A lysine projects from the last helix of the target, an AAA domain-containing protein from Halomonas. Leucines and a valine lie nearby, and beyond them the site continues across a strand edge and its neighboring loops. The binder is a helical miniprotein of 78 residues that meets this surface mainly through its third and fourth helices.

Target sequence: MSVVIVYGEQGSGKSPLTESLTRLYRLANVVDEWDGKSPSVTDMGNLPGGCLVLTNAEVAVCQEHSTIYLHVEQAKALVAKVRSAA

Starting binder sequence: SPTPDELTDRFVAVLRRRGVDEVVAVLAEEDSPERAAIAHQISLYRQAAAELGGEASDDEIEQFLRYQIRFFLRVENA

All structures and outcomes here are computed predictions, and real binding may differ. Each variant is compared with the parent, the best design up to that point. Substitutions and positions always refer to the binder, while names such as K81 refer to the target unless marked as the binder's.

## Positions 49, 63 and 67

The first variant combines A to G at position 49, Q to H at position 63 and Y to H at position 67. The alanine rests against K81, the glutamine hydrogen-bonds to Q74, and the tyrosine lies across H71, E73 and Q74 while bonding to Y7 through its backbone.

It scores below the parent, and no reliable binding arrangement emerges. Glycine may loosen the helix and the histidines may fit poorly, but their effects cannot be separated.

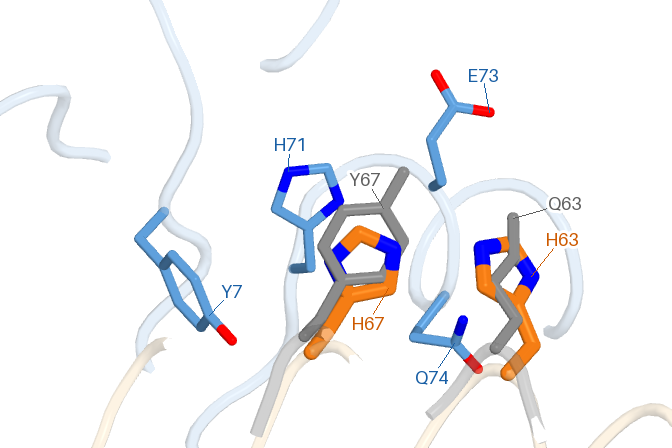
Y to H at position 67 and Q to H at position 63 beside target Y7, H71, E73 and Q74, with old side chains gray, new ones orange and target residues blue. Dashes in these pictures mark polar contacts in a single prediction; only those that persist from model to model count as bonds in the text.

## Position 37

The substitution is A to Q at position 37, in the third helix, where alanine makes no consistent contact.

This variant is expected to be a stronger binder and becomes the parent. The glutamine hydrogen-bonds to the backbone of C62, and the binder's R74 gains a bond to the backbone of V59, although position 67 slips off Q74. The longer polar side chain probably helps by reaching a loop that alanine cannot.

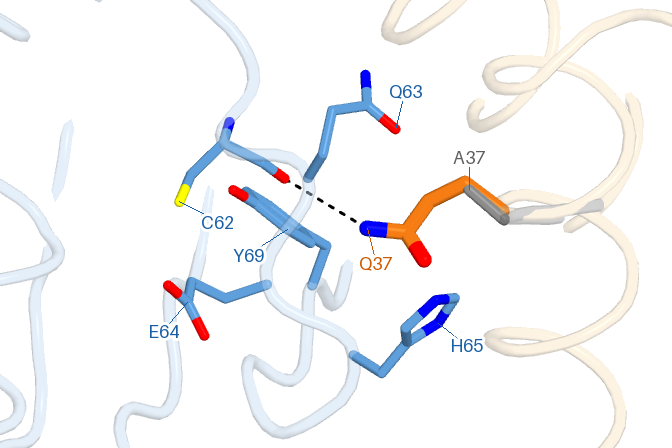
A to Q at position 37, near target C62, H65 and Y69.

## Position 60

Next comes E to R at position 60, in the fourth helix. The glutamate forms a salt bridge with K81.

The variant scores far below the parent, and the model cannot place it with confidence. The likely cause is that a positive charge now faces the lysine, turning attraction into repulsion.

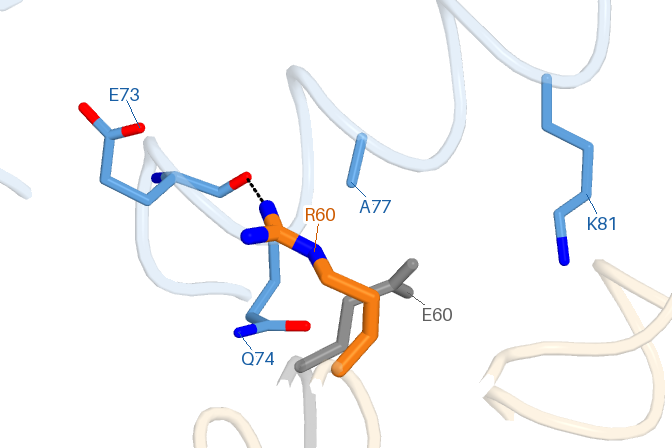
E to R at position 60, near target Q74, A77 and K81.

## Positions 67 and 68

Y to L at position 67 comes with Q to M at position 68. The tyrosine touches H71 and E73 and bonds to Y7 through its backbone, while the glutamine hydrogen-bonds to Y7 and the backbone of Y69.

A much weaker binder is expected. Leucine keeps only H71, methionine merely leans on Y7, and the binder's F71 loses Y69. Methionine cannot replace the amide's hydrogen bonds at the strand edge, a plausible cost, though leucine may contribute.

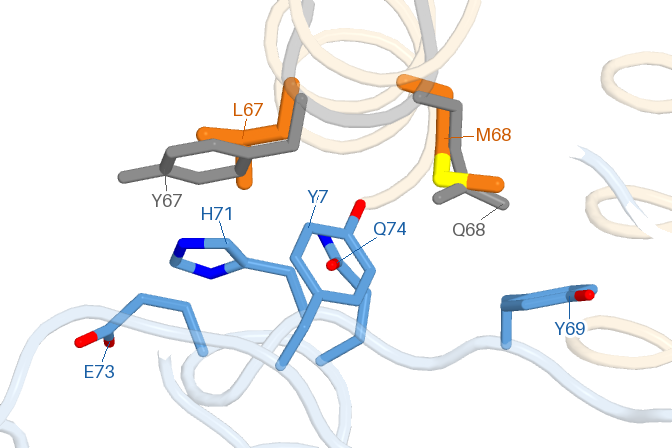
Y to L at position 67 and Q to M at position 68, with target Y7, Y69, H71 and E73.

## Position 71

This variant carries F to W at position 71, where phenylalanine nestles among Y7, V59, V61 and Y69.

It scores below the parent. Tryptophan keeps Y7 and V59 and reaches E58, but gives up V61 and Y69. The larger ring seems to sit less well in this hydrophobic patch.

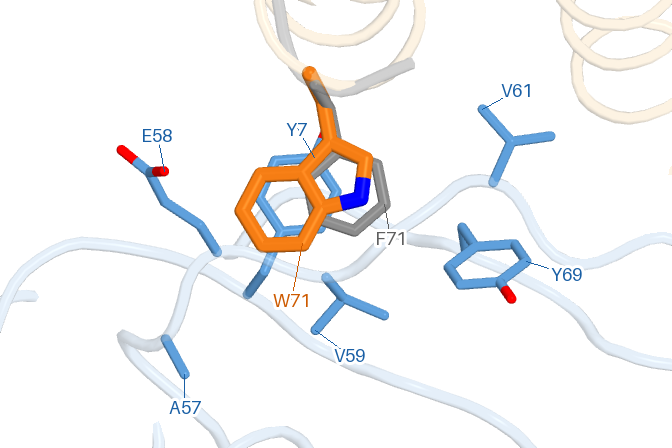
F to W at position 71, among target Y7, E58, V59, V61 and Y69.

## Positions 49 and 52

A to S at position 49 is paired with L to A at position 52, toward the end of the third helix. The alanine touches K81, and the leucine lies against L24, K81 and V82.

The pair scores above the parent, and both substitutions are carried forward. Serine only grazes L78 and K81, while the new alanine keeps L24 and forms a backbone-to-backbone hydrogen bond with V82. The binder's L44, A48 and E51 gain contacts with I68, Y25 and R26 respectively, though positions 41 and 67 lose some. Removing bulk may let the helix settle closer, but neither substitution is tested alone.

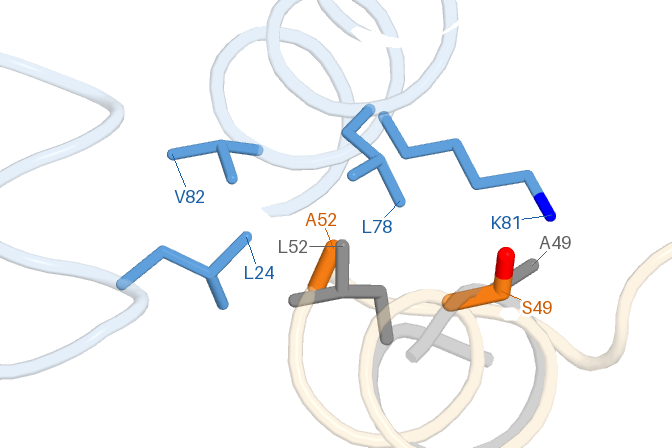
L to A at position 52 and A to S at position 49, facing target L24, L78, K81 and V82.

## Position 71 revisited

Here the substitution is F to Y at position 71, whose ring contacts Y7, V59 and Y69 in the current parent.

The variant is expected to be a weaker binder. Tyrosine adds a hydrogen bond to the backbone of V59 but, like tryptophan, loses Y69. The new bond apparently does not repay the lost packing.

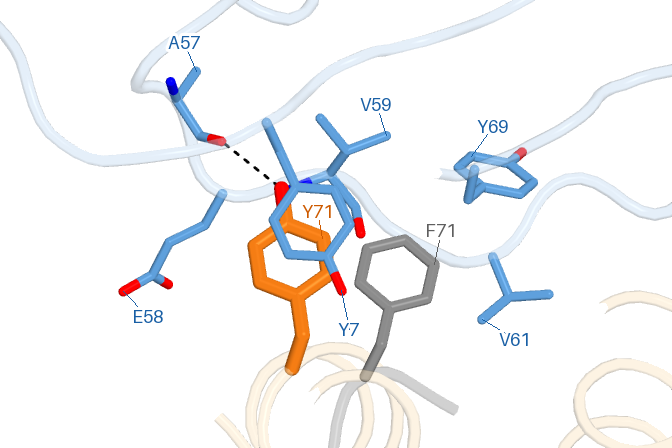
F to Y at position 71, with target Y7, V59, V61 and Y69.

## Positions 41, 44 and 52

The third helix receives Q to L at position 41, L to R at position 44 and A to P at position 52. The glutamine hydrogen-bonds to the backbones of T67 and Y69, the leucine covers I68, and the alanine touches L24 and bonds to V82.

This combination scores far below the parent and yields no dependable complex. Any of the three could be responsible: leucine has no polar group for the strand edge, arginine brings charge to a hydrophobic contact, and proline disrupts helices.

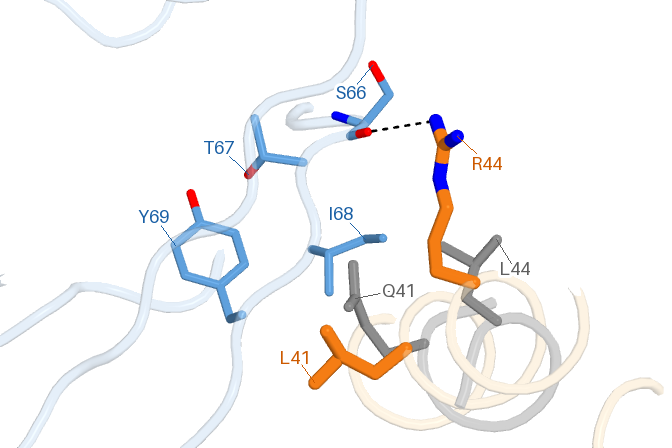
Q to L at position 41 and L to R at position 44, along target S66, T67, I68 and Y69.

## Positions 56 and 71

A to M at position 56, a loop site that just brushes K81, accompanies F to Y at position 71, the ring against Y7, V59 and Y69.

Again the variant scores below the parent. Methionine stays at the margin, and tyrosine repeats its trade of Y69 for a bond to V59. New contacts from the binder's Y45 to L70 and Q74 evidently do not compensate.

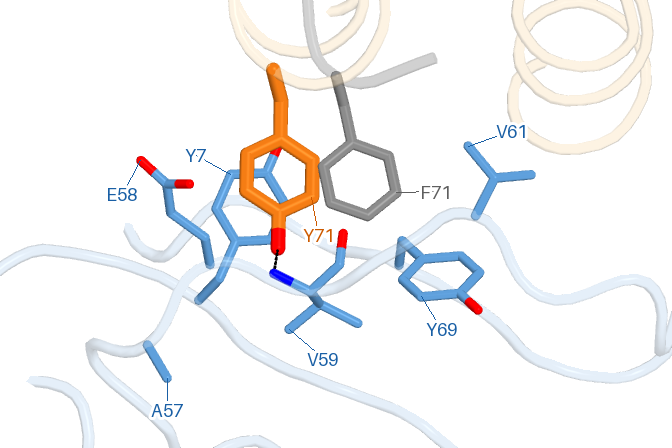
F to Y at position 71, beside target Y7, V59 and Y69.

## Position 60 revisited

E to Q at position 60 removes the charge from the salt-bridge partner of K81.

The variant scores level with the parent, which is retained. Glutamine hydrogen-bonds to K81. Taken with the arginine result, this suggests that a neutral acceptor serves about as well as an acid, whereas a positive charge does not.

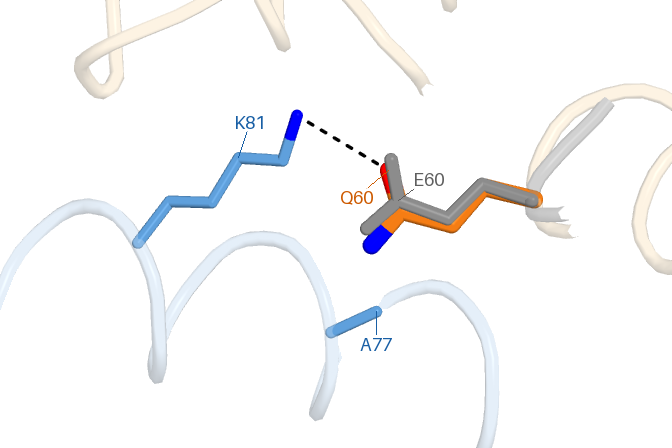
E to Q at position 60, near target A77 and K81.

## Positions 40, 64 and 67

This variant has H to F at position 40, F to W at position 64 and Y to M at position 67. The histidine touches H65 and bonds to its backbone, the phenylalanine rests on Q74, and the tyrosine spans H71, E73 and Q74.

Predicted binding is about unchanged, and the parent stays. The new phenylalanine lies on H65 and S66 without the hydrogen bond, tryptophan keeps Q74, and methionine keeps H71 and Q74. These positions appear adaptable, though added contacts from positions 37 and 68 could mask losses.

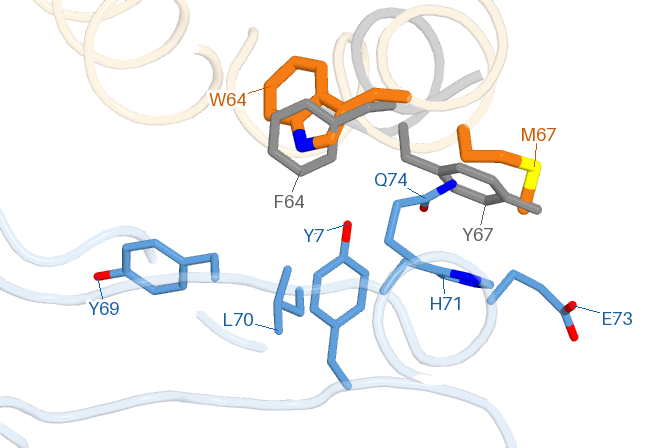
Y to M at position 67 and F to W at position 64, near target H71, E73 and Q74.

## Positions 40, 63 and 71

H to R at position 40 joins Q to R at position 63 and F to P at position 71. The histidine bonds to H65, the glutamine skims E73 and Q74, and the phenylalanine contacts Y7, V59 and Y69.

A weaker binder is expected. Both arginines make only glancing contact, and proline has no lasting partner. Losing the ring is a likely cause, given the other results at position 71, but it is not isolated here.

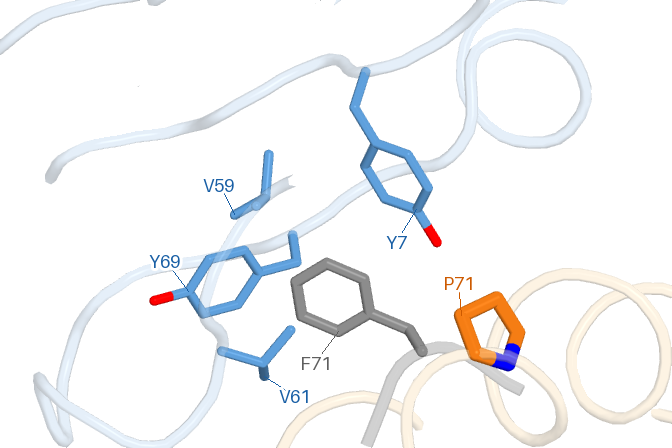
F to P at position 71, opposite target Y7, V59, V61 and Y69.

## Positions 40, 50 and 67

The substitutions are H to E at position 40, A to E at position 50 and Y to H at position 67. The histidine engages H65, the alanine has no regular partner, and the tyrosine covers H71, E73 and Q74.

The variant scores about even with the parent and is not kept. Glutamate 40 of the binder barely reaches S66, position 50 remains free, and the new histidine holds H71 and Q74. Histidine at position 67 is thus tolerable in this setting and may not explain the first variant's result.

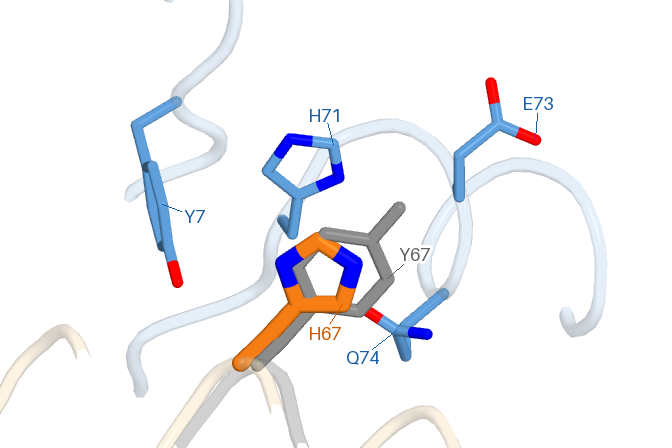
Y to H at position 67, near target H71, E73 and Q74.

## Positions 35, 45 and 51

R to L at position 35, Y to F at position 45 and E to R at position 51 all fall in the third helix. The arginine has no stable target contact, the tyrosine lies on Q74 and L78, and the glutamate forms a salt bridge with R26.

This variant scores above the parent and replaces it. Leucine stays clear of the target, and phenylalanine keeps L78. The new arginine lies along L24 and R26 and hydrogen-bonds to the backbone of L24. That fit may outweigh the like charge of R26 nearby, but the gain belongs to the three substitutions together.

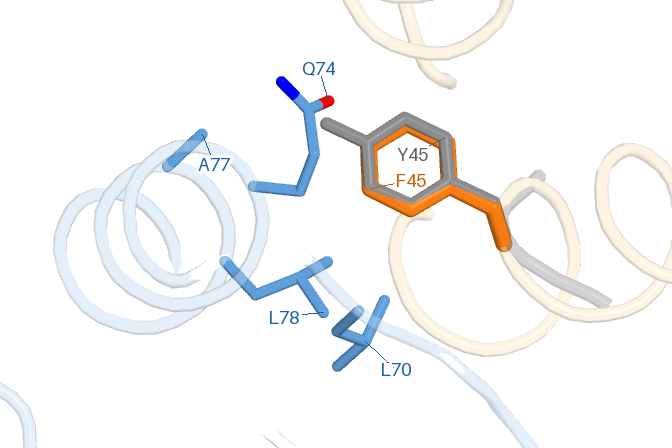
Y to F at position 45, beside target L70, Q74, A77 and L78.

## Position 45

F to E at position 45 replaces the ring that rests on L78.

The result scores far below the parent, with no trustworthy placement on the target. Tyrosine and phenylalanine both fit here, so the likely problem is losing a ring and pressing a charge against a hydrophobic surface.

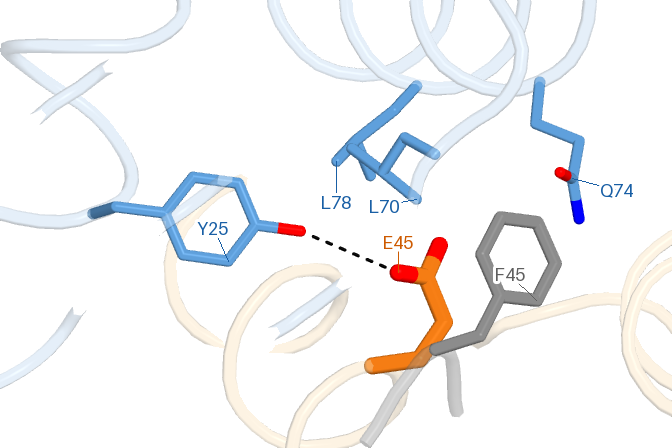
F to E at position 45, near target Y25, L70, Q74 and L78.

## Positions 52, 64 and 72

This variant combines A to Y at position 52, F to I at position 64 and F to L at position 72. The alanine touches L24 and K81 and bonds to V82. Position 64 rests on Q74 and bonds to it through the backbone, and position 72 covers V61 and Y69.

It is expected to be a much weaker binder. The binder shifts, and tyrosine meets L24 and Y25 without the V82 bond. Isoleucine scarcely reaches Q74, leucine keeps only V61, and the binder's A48 and R51 lose L78 and L24. Bulk at position 52 may displace the helix, although the two lost rings could matter as much.

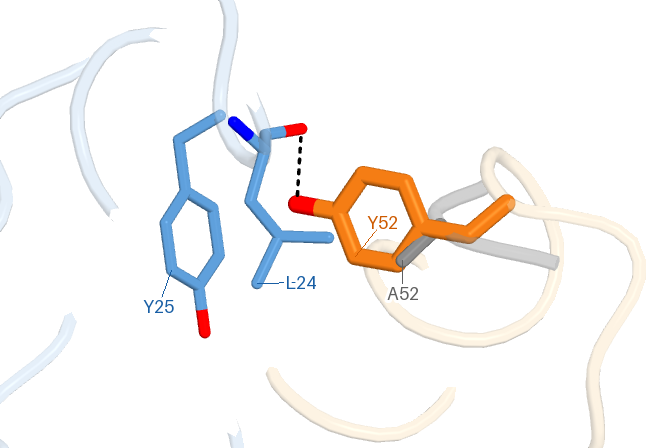
A to Y at position 52 near target L24 and Y25, with the old binder laid onto the new pose.

## Positions 54, 71 and 72

G to L at position 54 comes with F to Y at position 71 and F to Y at position 72. The loop glycine bonds to K81 through its backbone. Both rings touch V61 and Y69, and the first also reaches Y7 and V59.

The variant scores far below the parent. Leucine leans on K81 without the hydrogen bond, both tyrosines lose Y69, and positions 48 and 51 lose packing. Tyrosine at position 71 is already unfavorable alone, and the other substitutions may deepen the loss.

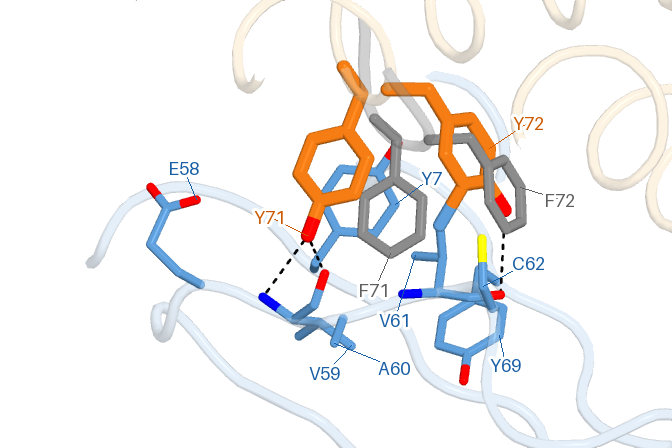
F to Y at positions 71 and 72, with target Y7, V59, V61 and Y69.

## Positions 40 and 52

H to L at position 40 is paired with A to L at position 52. The histidine bonds to H65, and the alanine sits against L24 and K81 with its backbone bonded to V82.

A much weaker binder is expected. Position 40 loses touch with the target. The restored leucine at position 52 contacts L24, K81 and V82, but the V82 bond disappears, along with the packing of the binder's R51 and the bond from its G54 to K81. Since position 40 accepts other replacements, crowding at position 52 is the likelier explanation.

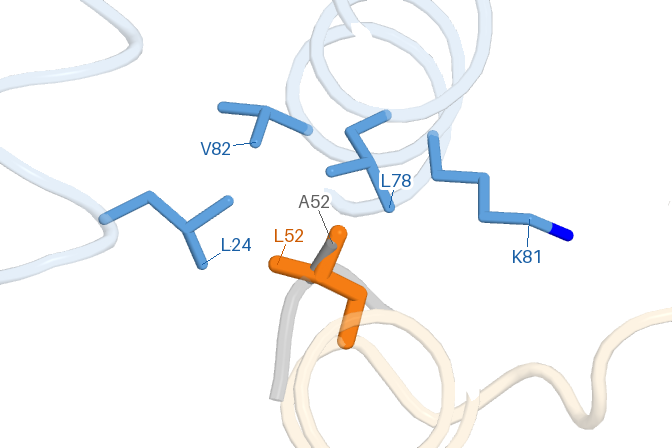
A to L at position 52, against target L24, L78, K81 and V82.

## Position 55

The substitution is E to P at position 55, a loop residue in only faint contact with K81.

It scores on a par with the parent, which stays. Proline is equally peripheral, and the binder's S49 gains a hydrogen bond to K81 without evident benefit. The loop seems to accommodate proline here.

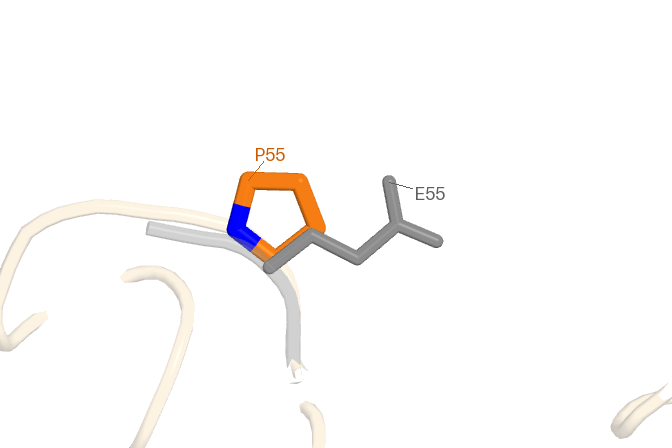
E to P at position 55, with no target residue close enough to be drawn.

## What the predictions favor

The best design is the variant from the substitutions at positions 35, 45 and 51. Relative to the start, it carries L35, Q37, F45, S49, R51 and A52 in the binder. It scores far above the starting design, and its interface is predicted with confidence.

Final binder sequence: SPTPDELTDRFVAVLRRRGVDEVVAVLAEEDSPELAQIAHQISLFRQASARAGGEASDDEIEQFLRYQIRFFLRVENA

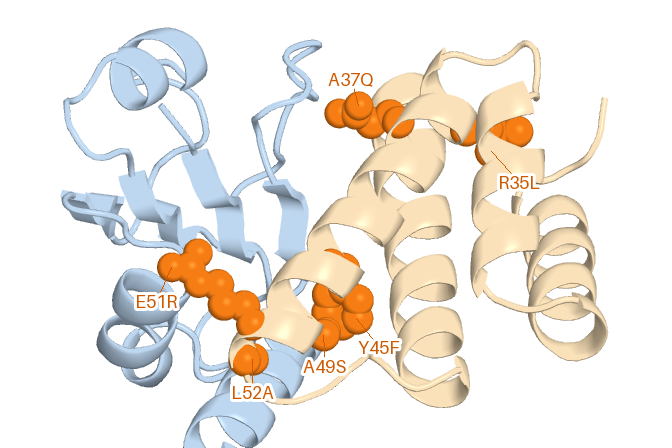
The final complex, with the target pale blue, the binder pale orange and the side chains that differ from the start as orange spheres.

Against the target's helices, the predictions favor an aromatic ring at position 45 for L78 and a small residue at position 52, where the backbone can approach V82. Glycine at position 54 and arginine at position 51 accompany that close fit. K81 is best faced by glutamate or glutamine at position 60.

Along the strand edge, the best design keeps glutamines at positions 41 and 68 for backbone hydrogen bonds and leucine at position 44 over I68, though these are only varied in combination. Glutamine at position 37 is favored over alanine, even though its bond to C62 does not persist in the final model. The patch of Y7, V59, V61 and Y69 prefers phenylalanine at position 71, with another beside it at position 72. Positions 40, 55 and 67 allow more variety.

The predictions argue against an acid at position 45, a positive charge at position 60, a larger or hydroxylated ring at position 71 and, less certainly, bulk at position 52.